Redesigning an antibody against a Bacillales tetratricopeptide repeat protein

The binder, an antibody Fv, covers a mostly helical surface on a Bacillales protein with a tetratrico peptide repeat group 5 domain. Nonpolar side chains mingle there with charged and polar ones.

Target sequence: MNTKSNFRERLNKAIALREDGRAKQDMAILKEARDLLLNMSKDHPDNAEINYQIGIAYDNSGLNNKAIPYYVKSIDQGLSGSDLQRCLFGLKACSAPLSIRIFACGGFST

Starting design: VH: QVHLVQSGAEVKEPGSSVTVSCKASGGTFRVLGISWVRQAPGQGLEWMGGIFPISDTRTSAQRFQGRVTFTADESTTTVYMDLSSLRSDDTAVYYCAREGPVVSESDSDIVSAHLDSWGQGTLVTVSS VL: EIVMTQSPATLSLSSGERATLSCRASRSIDLLVAWYQQKPGQAPRLLIYDTSTRATGFSARFAGSGSGTEFTLTISSLQSEDSAIYYCQQGELLDTLTFGQGTKVEIK

Here is the predicted structure of the unmutated complex.
């Protein structure tokens, strides 16, 4: 079986779990999704999409500072398309001064 | 790889201003955090402040507030440091440096900064 | 404001000896520390980040450790190319950064 086939399935499951956690505003589910993504990143350390999803998982959990290095790393690794546009928006929001952050996207602040 | 190339050495008179440029290549300019660090002759490193262009976030060390300004030009991928009201103890080598994208599995929202790429330095001499 | 105090100011050792450089924070910090190496006429170079993670291109002879107020850089077998000034640094992303005053390492 092709490892990229298994990779996509694992990633889609982790993304779905994160989206479920965000929808329910459930920090335990968000942490579980983040832990799955972090485990995947050990097997795929240079994968931009995984780092991007980890950034979103931290962002959804209100851990805005933590999201920043993951967003930056995903862009450095060649994140593209609509994911890149969303990442740039999230990065701008997470790195903004505190007074502006109250309007940031990603998770429970909206 | 991010590479930072700075403008050339300058000789300035007391009371004047200086602008040091830092052109970035490699990486994505909008997401480069750039700090400025100076070093007087025979002295240690002194952080002056920095800029994160995507959010236009600027931070200055307390002792330079009111005298230093950081700007960014995305079209030329260049960051600028402007230091005004120069005095002889501003004689130093001025470095720009990138805040690196350090990833961590920690559950804490505390993220340490480090400077992983440095420009070659710009000597600014303020005559007595 | 946090002050980072390095000791000793100068460490003069023979080739092959173990060098131990100290960096103390003026109060306990949860932040992780970086170390830089600077040779004469050159820009500083990132050596250690996250207190103990070695930057690319440095030998395993360099090791960092510490927490709270006390941080240490160790060079296990000093080589002639290690003659430099070493700086510790702390600070949060997008916030104030603070350097120690430096420790000069010399080879006798």
């Amino acid at each position: 079986m092709n490892t990229k086939s298994n990779f996509r399935e694992r990633l889609n499951k982790a993304i779905a779990l994160r989206e479920d956690g965000r929808a329910k505003q459930d920090m335990a589910i968000l942490k579980e999704a983040r832990d799955l993504l972090l485990n995947m990143s050990k097997d795929h350390p240079d994968n931009a999409e995984i780092n991007y999803q980890i950034g979103i998982a931290y962002d959804n959990s209100g851990l805005n500072n933590k999201a920043i290095p993951y967003y930056v790393k995903s862009i450095d690794q060649g994140l593209s398309g609509s994911d890149l546009q969303r990442c740039l928006f999230g990065l701008k929001a997470c790195s903004a001064p505190l007074s502006i952050r109250i309007f940031a996207c990603g998770g429970f602040s909206t | 790889q991010v590479h930072l190339v700075q403008s050339g050495a300058e000789v300035k008179e007391p009371g004047s201003s200086v602008t040091v440029s830092c052109k970035a290549s490699g990486g994505t300019f909008r997401v480069l955090g750039i700090s400025w660090v100076r070093q007087a002759p025979g002295q240690g490193l002194e952080w002056m402040g920095g800029i994160f262009p995507i959010s236009d976030t600027r931070t200055s060390a307390q002792r330079f507030q009111g005298r230093v300004t950081f700007t960014a030009d995305e079209s030329t991928t260049t960051v600028y440091m402007d230091l005004s009201s120069l005095r002889s103890d501003d004689t130093a080598v001025y470095y720009c440096a990138r805040e690196g994208p350090v990833v961590s599995e920690s559950d804490s929202d505390i993220v340490s900064a480090h400077l992983d790429s440095w420009g070659q330095g710009t000597l600014v001499t303020v005559s007595s | 404001e946090i002050v980072m105090t390095q000791s000793p100011a100068t460490l003069s050792l023979s080739s092959g000896e173990r060098a131990t450089l100290s960096c103390r924070a003026s109060r306990s910090i949860d932040l992780l520390v970086a170390w830089y190496q600077q040779k004469p006429g050159q820009a500083p170079r990132l050596l250690i980040y996250d207190t103990s993670t070695r930057a690319t291109g440095f030998s395993a002879r360099f090791a960092g450790s510490g927490s709270g107020t006390e941080f240490t850089l160790t060079i296990s077998s000093l080589q002639s190319e290690d003659s430099a000034i070493y700086y510790c640094q702390q600070g949060e992303l997008l916030d104030t950064l603070t350097f120690g005053q430096g420790t000069k390492v010399e080879i006798k």

Residues are numbered sequentially along each chain, not by an antibody scheme, and binder residues are marked heavy or light. All structures and outcomes here come from computer predictions of the interface, and none has been measured. Each round is compared with the working design, the best so far.

Q: Heavy T28 rests on target I75, and heavy I54 lies against target L88, L91 and K92. What does heavy T28N+I54V do?

A: Predicted binding is reduced. Asparagine still meets I75, but the shorter valine no longer packs against L88. Lost nonpolar contact may be the cost, though either change could be responsible. Neither is kept.

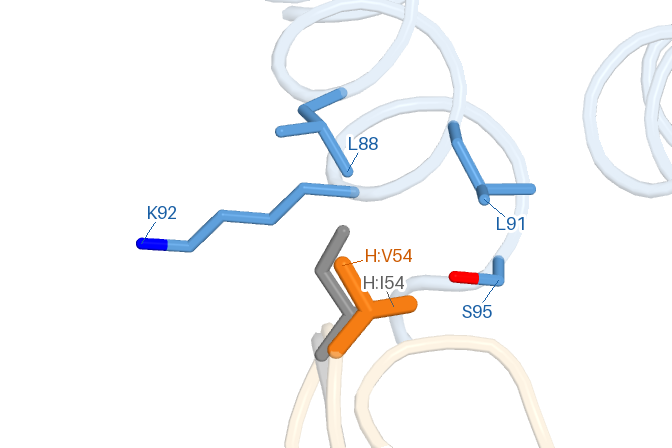
Heavy I54V beside target L88, L91, K92 and S95, with the old side chain gray, the new one orange and target residues blue. These views use one predicted model apiece and draw its polar contacts as dashes; the text counts only contacts that most of the models share.

Q: Heavy T57 hydrogen-bonds to the backbone of target S95, while heavy V111 touches target N65 and K66. How does heavy T57F+V111H fare?

A: The pair is predicted to diminish binding sharply and is dropped. Phenylalanine trades the hydrogen bond for contact with target P97, and histidine additionally reaches target P69. Heavy S104 and E105 lose polar links to the target, suggesting that the added bulk disturbs CDR-H3.

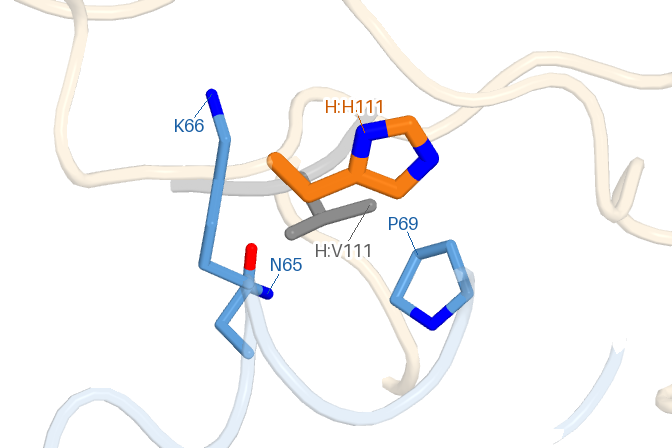
Heavy V111H with target N65, K66 and P69.

Q: Heavy P101 sits against target V72 and K73. What follows from heavy P101F?

A: Predicted binding is improved, and the change joins the working design. The ring settles on target P69 instead, while heavy S104 and S108 gain backbone hydrogen bonds to target K66. Aromatic rings pack well on proline, and removing the binder's own proline may let the loop reseat.

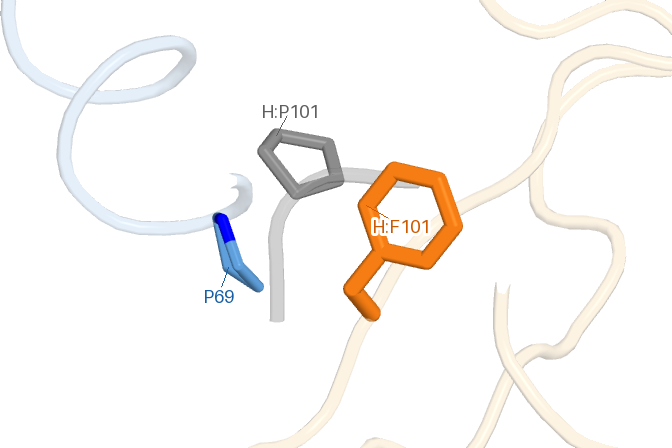
Heavy P101F by target P69, with the old binder overlaid on the new pose.

Q: Heavy D109 touches target L63 and N65 and hydrogen-bonds to the backbone of target N64, N65 and K66. What about heavy D109E?

A: This is predicted to diminish binding, so aspartate stays. Glutamate only grazes L63 and K66. The charge is the same, but one extra carbon probably spoils the hydrogen-bond geometry.

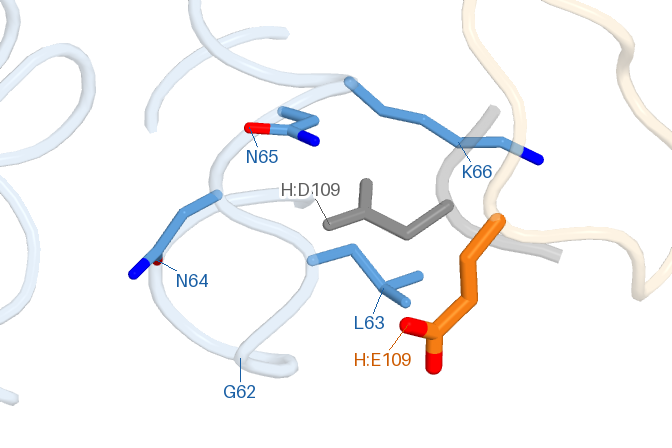
Heavy D109E beside target residues G62 through K66.

Q: Light L93 lies against target N65 and I68. What happens with light L93Q?

A: Predicted binding is greatly reduced, and the change is discarded. The glutamine has no reliably modelled placement, so contacts cannot explain the result.

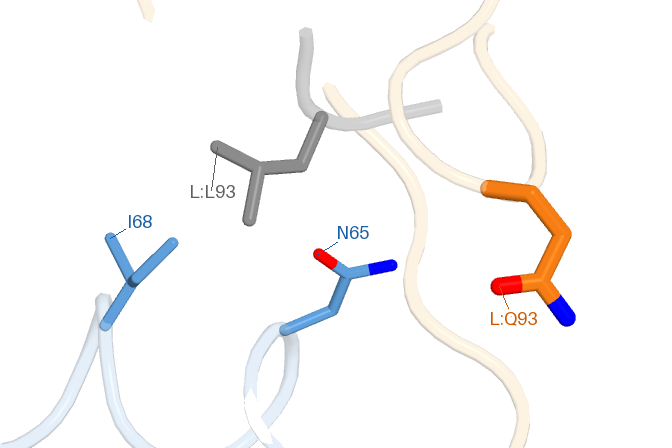
Light L93Q near target N65 and I68, with the variant overlaid on the earlier pose.

Q: Heavy V31 touches target V72, I75 and L91, and heavy S104 makes a backbone hydrogen bond to target K66. Where does heavy V31I+S104P lead?

A: It is predicted to boost binding, and both changes are carried forward. Each retains its contacts, and heavy S106 gains a hydrogen bond to K66. Isoleucine may fill the nonpolar patch better and proline may stiffen the loop, but their effects cannot be separated.

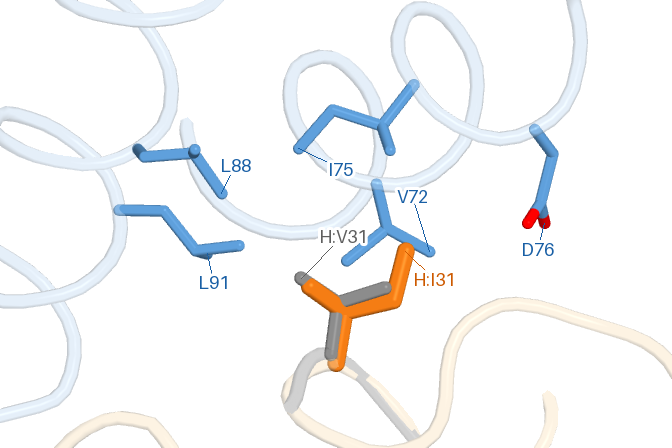
Heavy V31I among target V72, I75, D76, L88 and L91.

Q: Heavy I31 now occupies that patch, while heavy S55 touches target K92 and hydrogen-bonds to target S95. What comes of heavy I31K+S55F?

A: Predicted binding falls steeply, so both are rejected. The pose shifts, leaving lysine just brushing target V72. Phenylalanine meets target I68, L91 and S95 without serine's hydrogen bonds, and heavy F52 loses its hold on the last two. A charge on a greasy patch and a ring crowding its neighbor are both plausible causes.

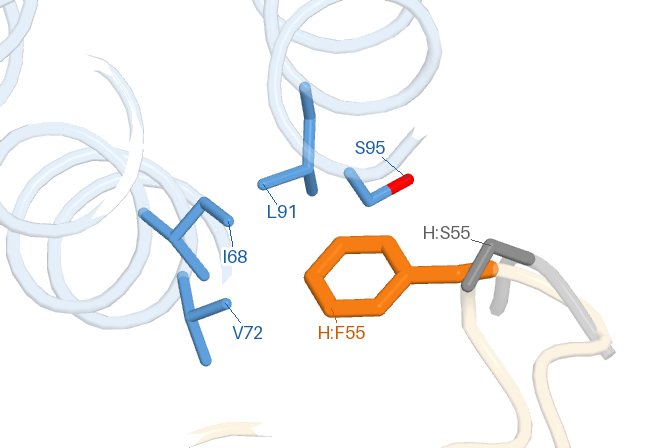
Heavy S55F with target I68, V72, L91 and S95, the old binder overlaid on the new pose.

Q: Heavy R98 forms a salt bridge with target D76. Heavy D107, initially paired with target K31 and R34, now only skims target L63. What does heavy R98Q+D107Q bring?

A: A large reduction in predicted binding rules out the pair. Neither glutamine holds a stable target contact, and CDR-H2 loses some packing. Removing the charges may weaken attraction to the target or alter the loop's shape.

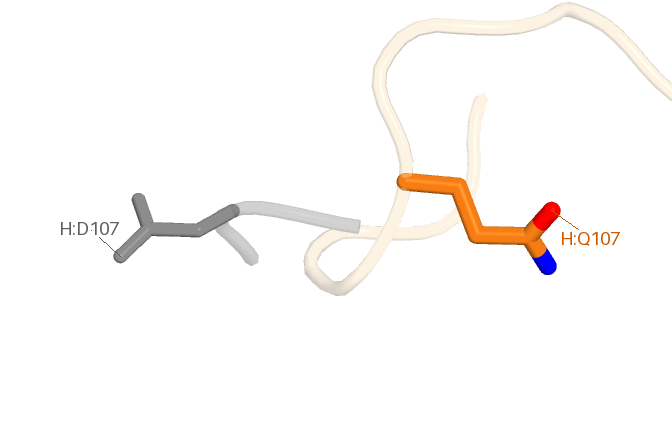
Heavy D107Q, with the old binder overlaid on the new pose and no target residue near enough to draw.

Q: Heavy I54 contacts target L88, L91 and K92, and light L93 contacts target I68 and P69. How does heavy I54L+light L93F compare?

A: Predicted binding is essentially unchanged, and the working design stands. Leucine keeps all of isoleucine's partners, while phenylalanine keeps I68. Preserving nonpolar character probably makes the swaps tolerable.

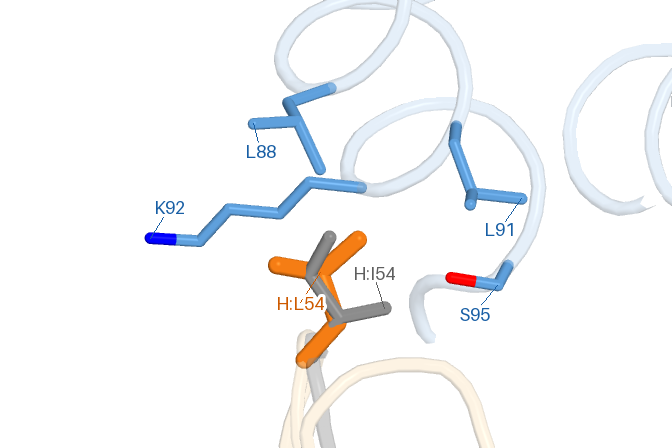
Heavy I54L against target L88, L91, K92 and S95.

Q: Heavy S108 has a backbone hydrogen bond to target K66, and light L93 still meets target I68 and P69. What is the effect of heavy S108G+light L93Q?

A: Predicted binding stays about level, and neither is adopted. Glycine loses the bond, but glutamine touches I68 and hydrogen-bonds to the backbone of target N65. Given its earlier result, glutamine's effect here seems to depend on the surrounding sequence.

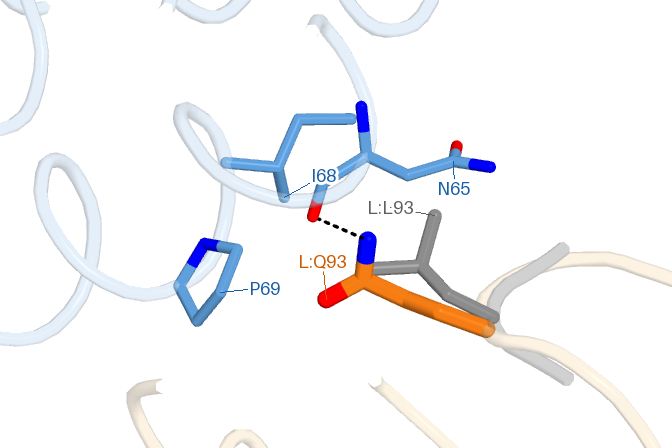
Light L93Q with target N65, I68 and P69.

Q: Heavy V103 nestles among target K66, P69 and Y70. What does heavy V103L do?

A: Leucine is predicted to diminish binding, so valine remains. The partners are the same, but heavy P104 loses its backbone hydrogen bond to K66. The longer side chain may nudge the loop out of position.

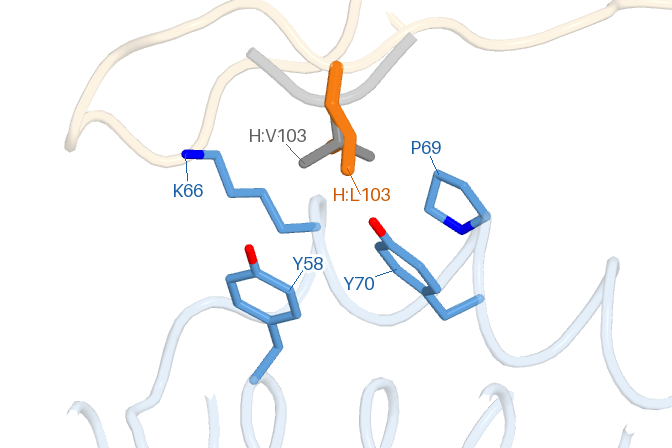
Heavy V103L among target Y58, K66, P69 and Y70.

Q: Light L94 leans on target S95. How does light L94P turn out?

A: Predicted binding is reduced, and leucine is retained. Proline makes no lasting target contact, and light L93 slips off target P69. The short, rigid residue probably both lacks reach and bends CDR-L3.

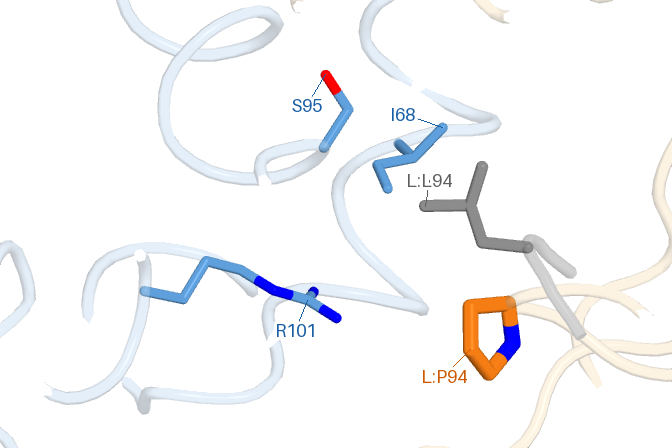
Light L94P near target I68, S95 and R101.

Q: Heavy T28 rests on target I75, and heavy I110 grazes target K66. What about heavy T28S+I110H?

A: There is little difference in predicted binding, so the pair is set aside. Serine and histidine each make only faint contact with those same partners, suggesting that both positions are peripheral.

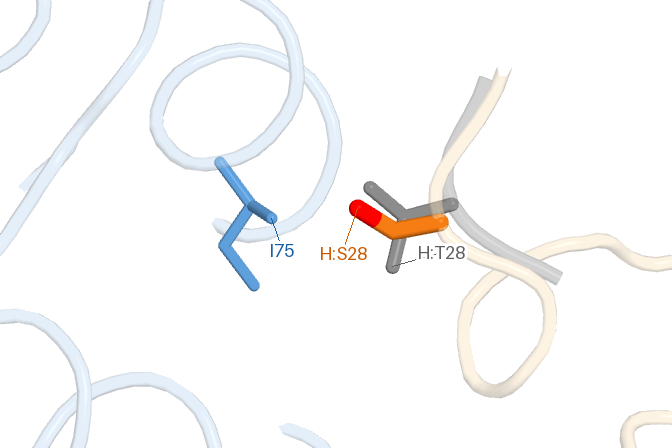
Heavy T28S next to target I75.

Q: Heavy I54 still meets target L88, L91 and K92, and heavy D109 still bonds to the target backbone from N64 to K66. What follows from heavy I54Y+D109Y?

A: These changes are predicted to diminish binding greatly and are not kept. Heavy Y54 retains its packing and adds a hydrogen bond to the L88 backbone, whereas heavy Y109 touches only target L63. As with glutamate, the lost aspartate network is a likely cause, though the pairing leaves this uncertain.

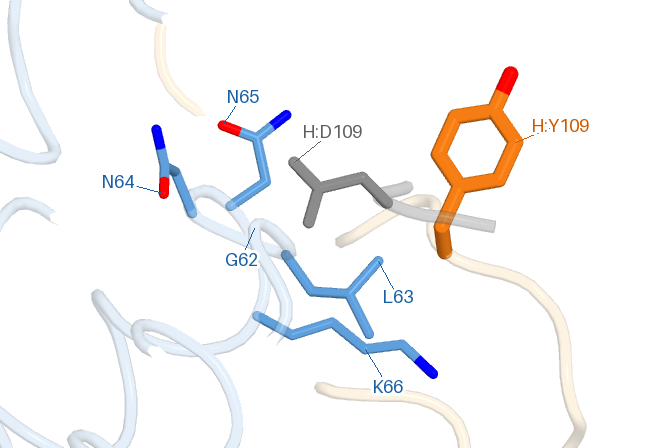
Heavy D109Y beside target residues G62 through K66.

Q: Heavy G33 has no stable target contact, and heavy S108 makes its backbone hydrogen bond to target K66. How does heavy G33A+S108D fare?

A: Predicted binding is improved, and both enter the working design. Their own contacts do not explain it, since alanine stays clear of the target and aspartate only brushes K66. The benefit may come from loop rearrangement: heavy F101 spreads onto target I68 and V72, although heavy R98 loses its salt bridge.

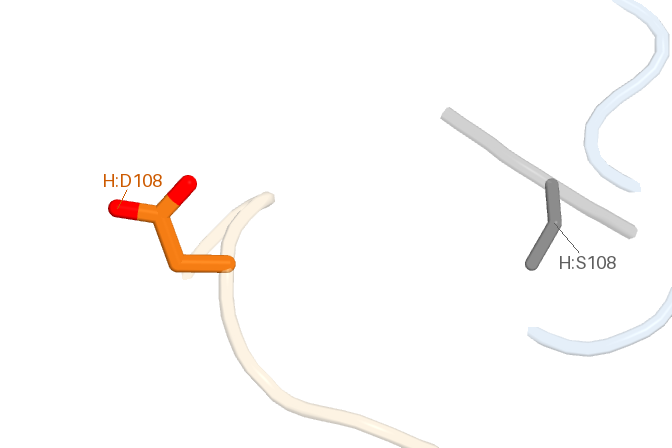
Heavy S108D, with the old binder overlaid on the new pose and no target residue within drawing range.

Q: Heavy F52 lies on target L91 and S95, while heavy E105 lightly touches target L38 and Y70. What happens with heavy F52I+E105D?

A: Predicted binding is strongly reduced, and the pair is discarded. Isoleucine leaves L91 and scarcely reaches S95, and aspartate only skims L38. Losing the broad ring is the likelier cause, though it is not tested alone.

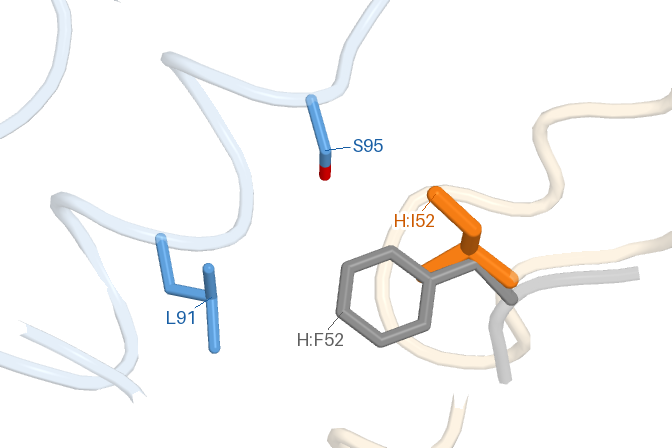
Heavy F52I with target L91 and S95.

The best design overall carries heavy V31I+G33A+P101F+S104P+S108D and the original light chain. Its interface is confidently modelled, and its predicted binding is much improved over the start.

Final design: VH: QVHLVQSGAEVKEPGSSVTVSCKASGGTFRILAISWVRQAPGQGLEWMGGIFPISDTRTSAQRFQGRVTFTADESTTTVYMDLSSLRSDDTAVYYCAREGFVVPESDDDIVSAHLDSWGQGTLVTVSS VL: EIVMTQSPATLSLSSGERATLSCRASRSIDLLVAWYQQKPGQAPRLLIYDTSTRATGFSARFAGSGSGTEFTLTISSLQSEDSAIYYCQQGELLDTLTFGQGTKVEIK

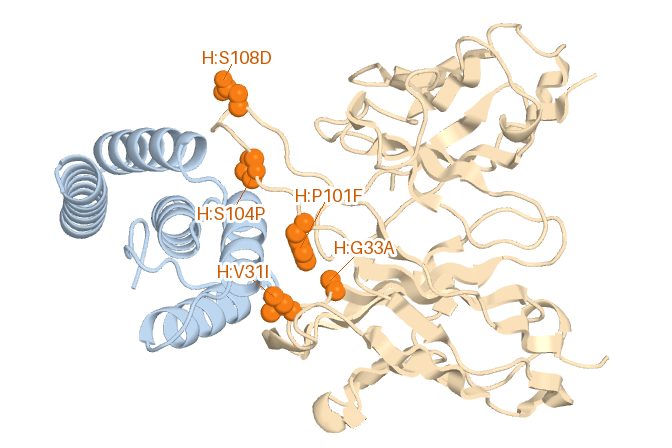
The final complex, with the target pale blue, the binder pale orange and side chains that differ from the start as orange spheres.

On this target, the predictions favor well-fitted nonpolar cover of I68, P69, V72, I75, L88 and L91. That means isoleucine at heavy 31, phenylalanine at heavy 52 and 101, and isoleucine or leucine at heavy 54. Compact valine at heavy 103 and proline at heavy 104 sit by target Y70, with leucines at light 93 and 94 completing the cover.

Around this core they favor small hydroxyl side chains at heavy 55 and 57 for target S95, and aspartate at heavy 107, which in the final model pairs with target K31 and R34. Aspartate is also preferred at heavy 109, although its early hydrogen bonds are not evident in that model. They disfavor lengthening heavy 103 or 109 and placing proline at light 94. Judging from paired changes only, also avoid charge at heavy 31, rings at heavy 55 or 57, losing the ring at heavy 52, and neutralizing heavy 98 and 107 together.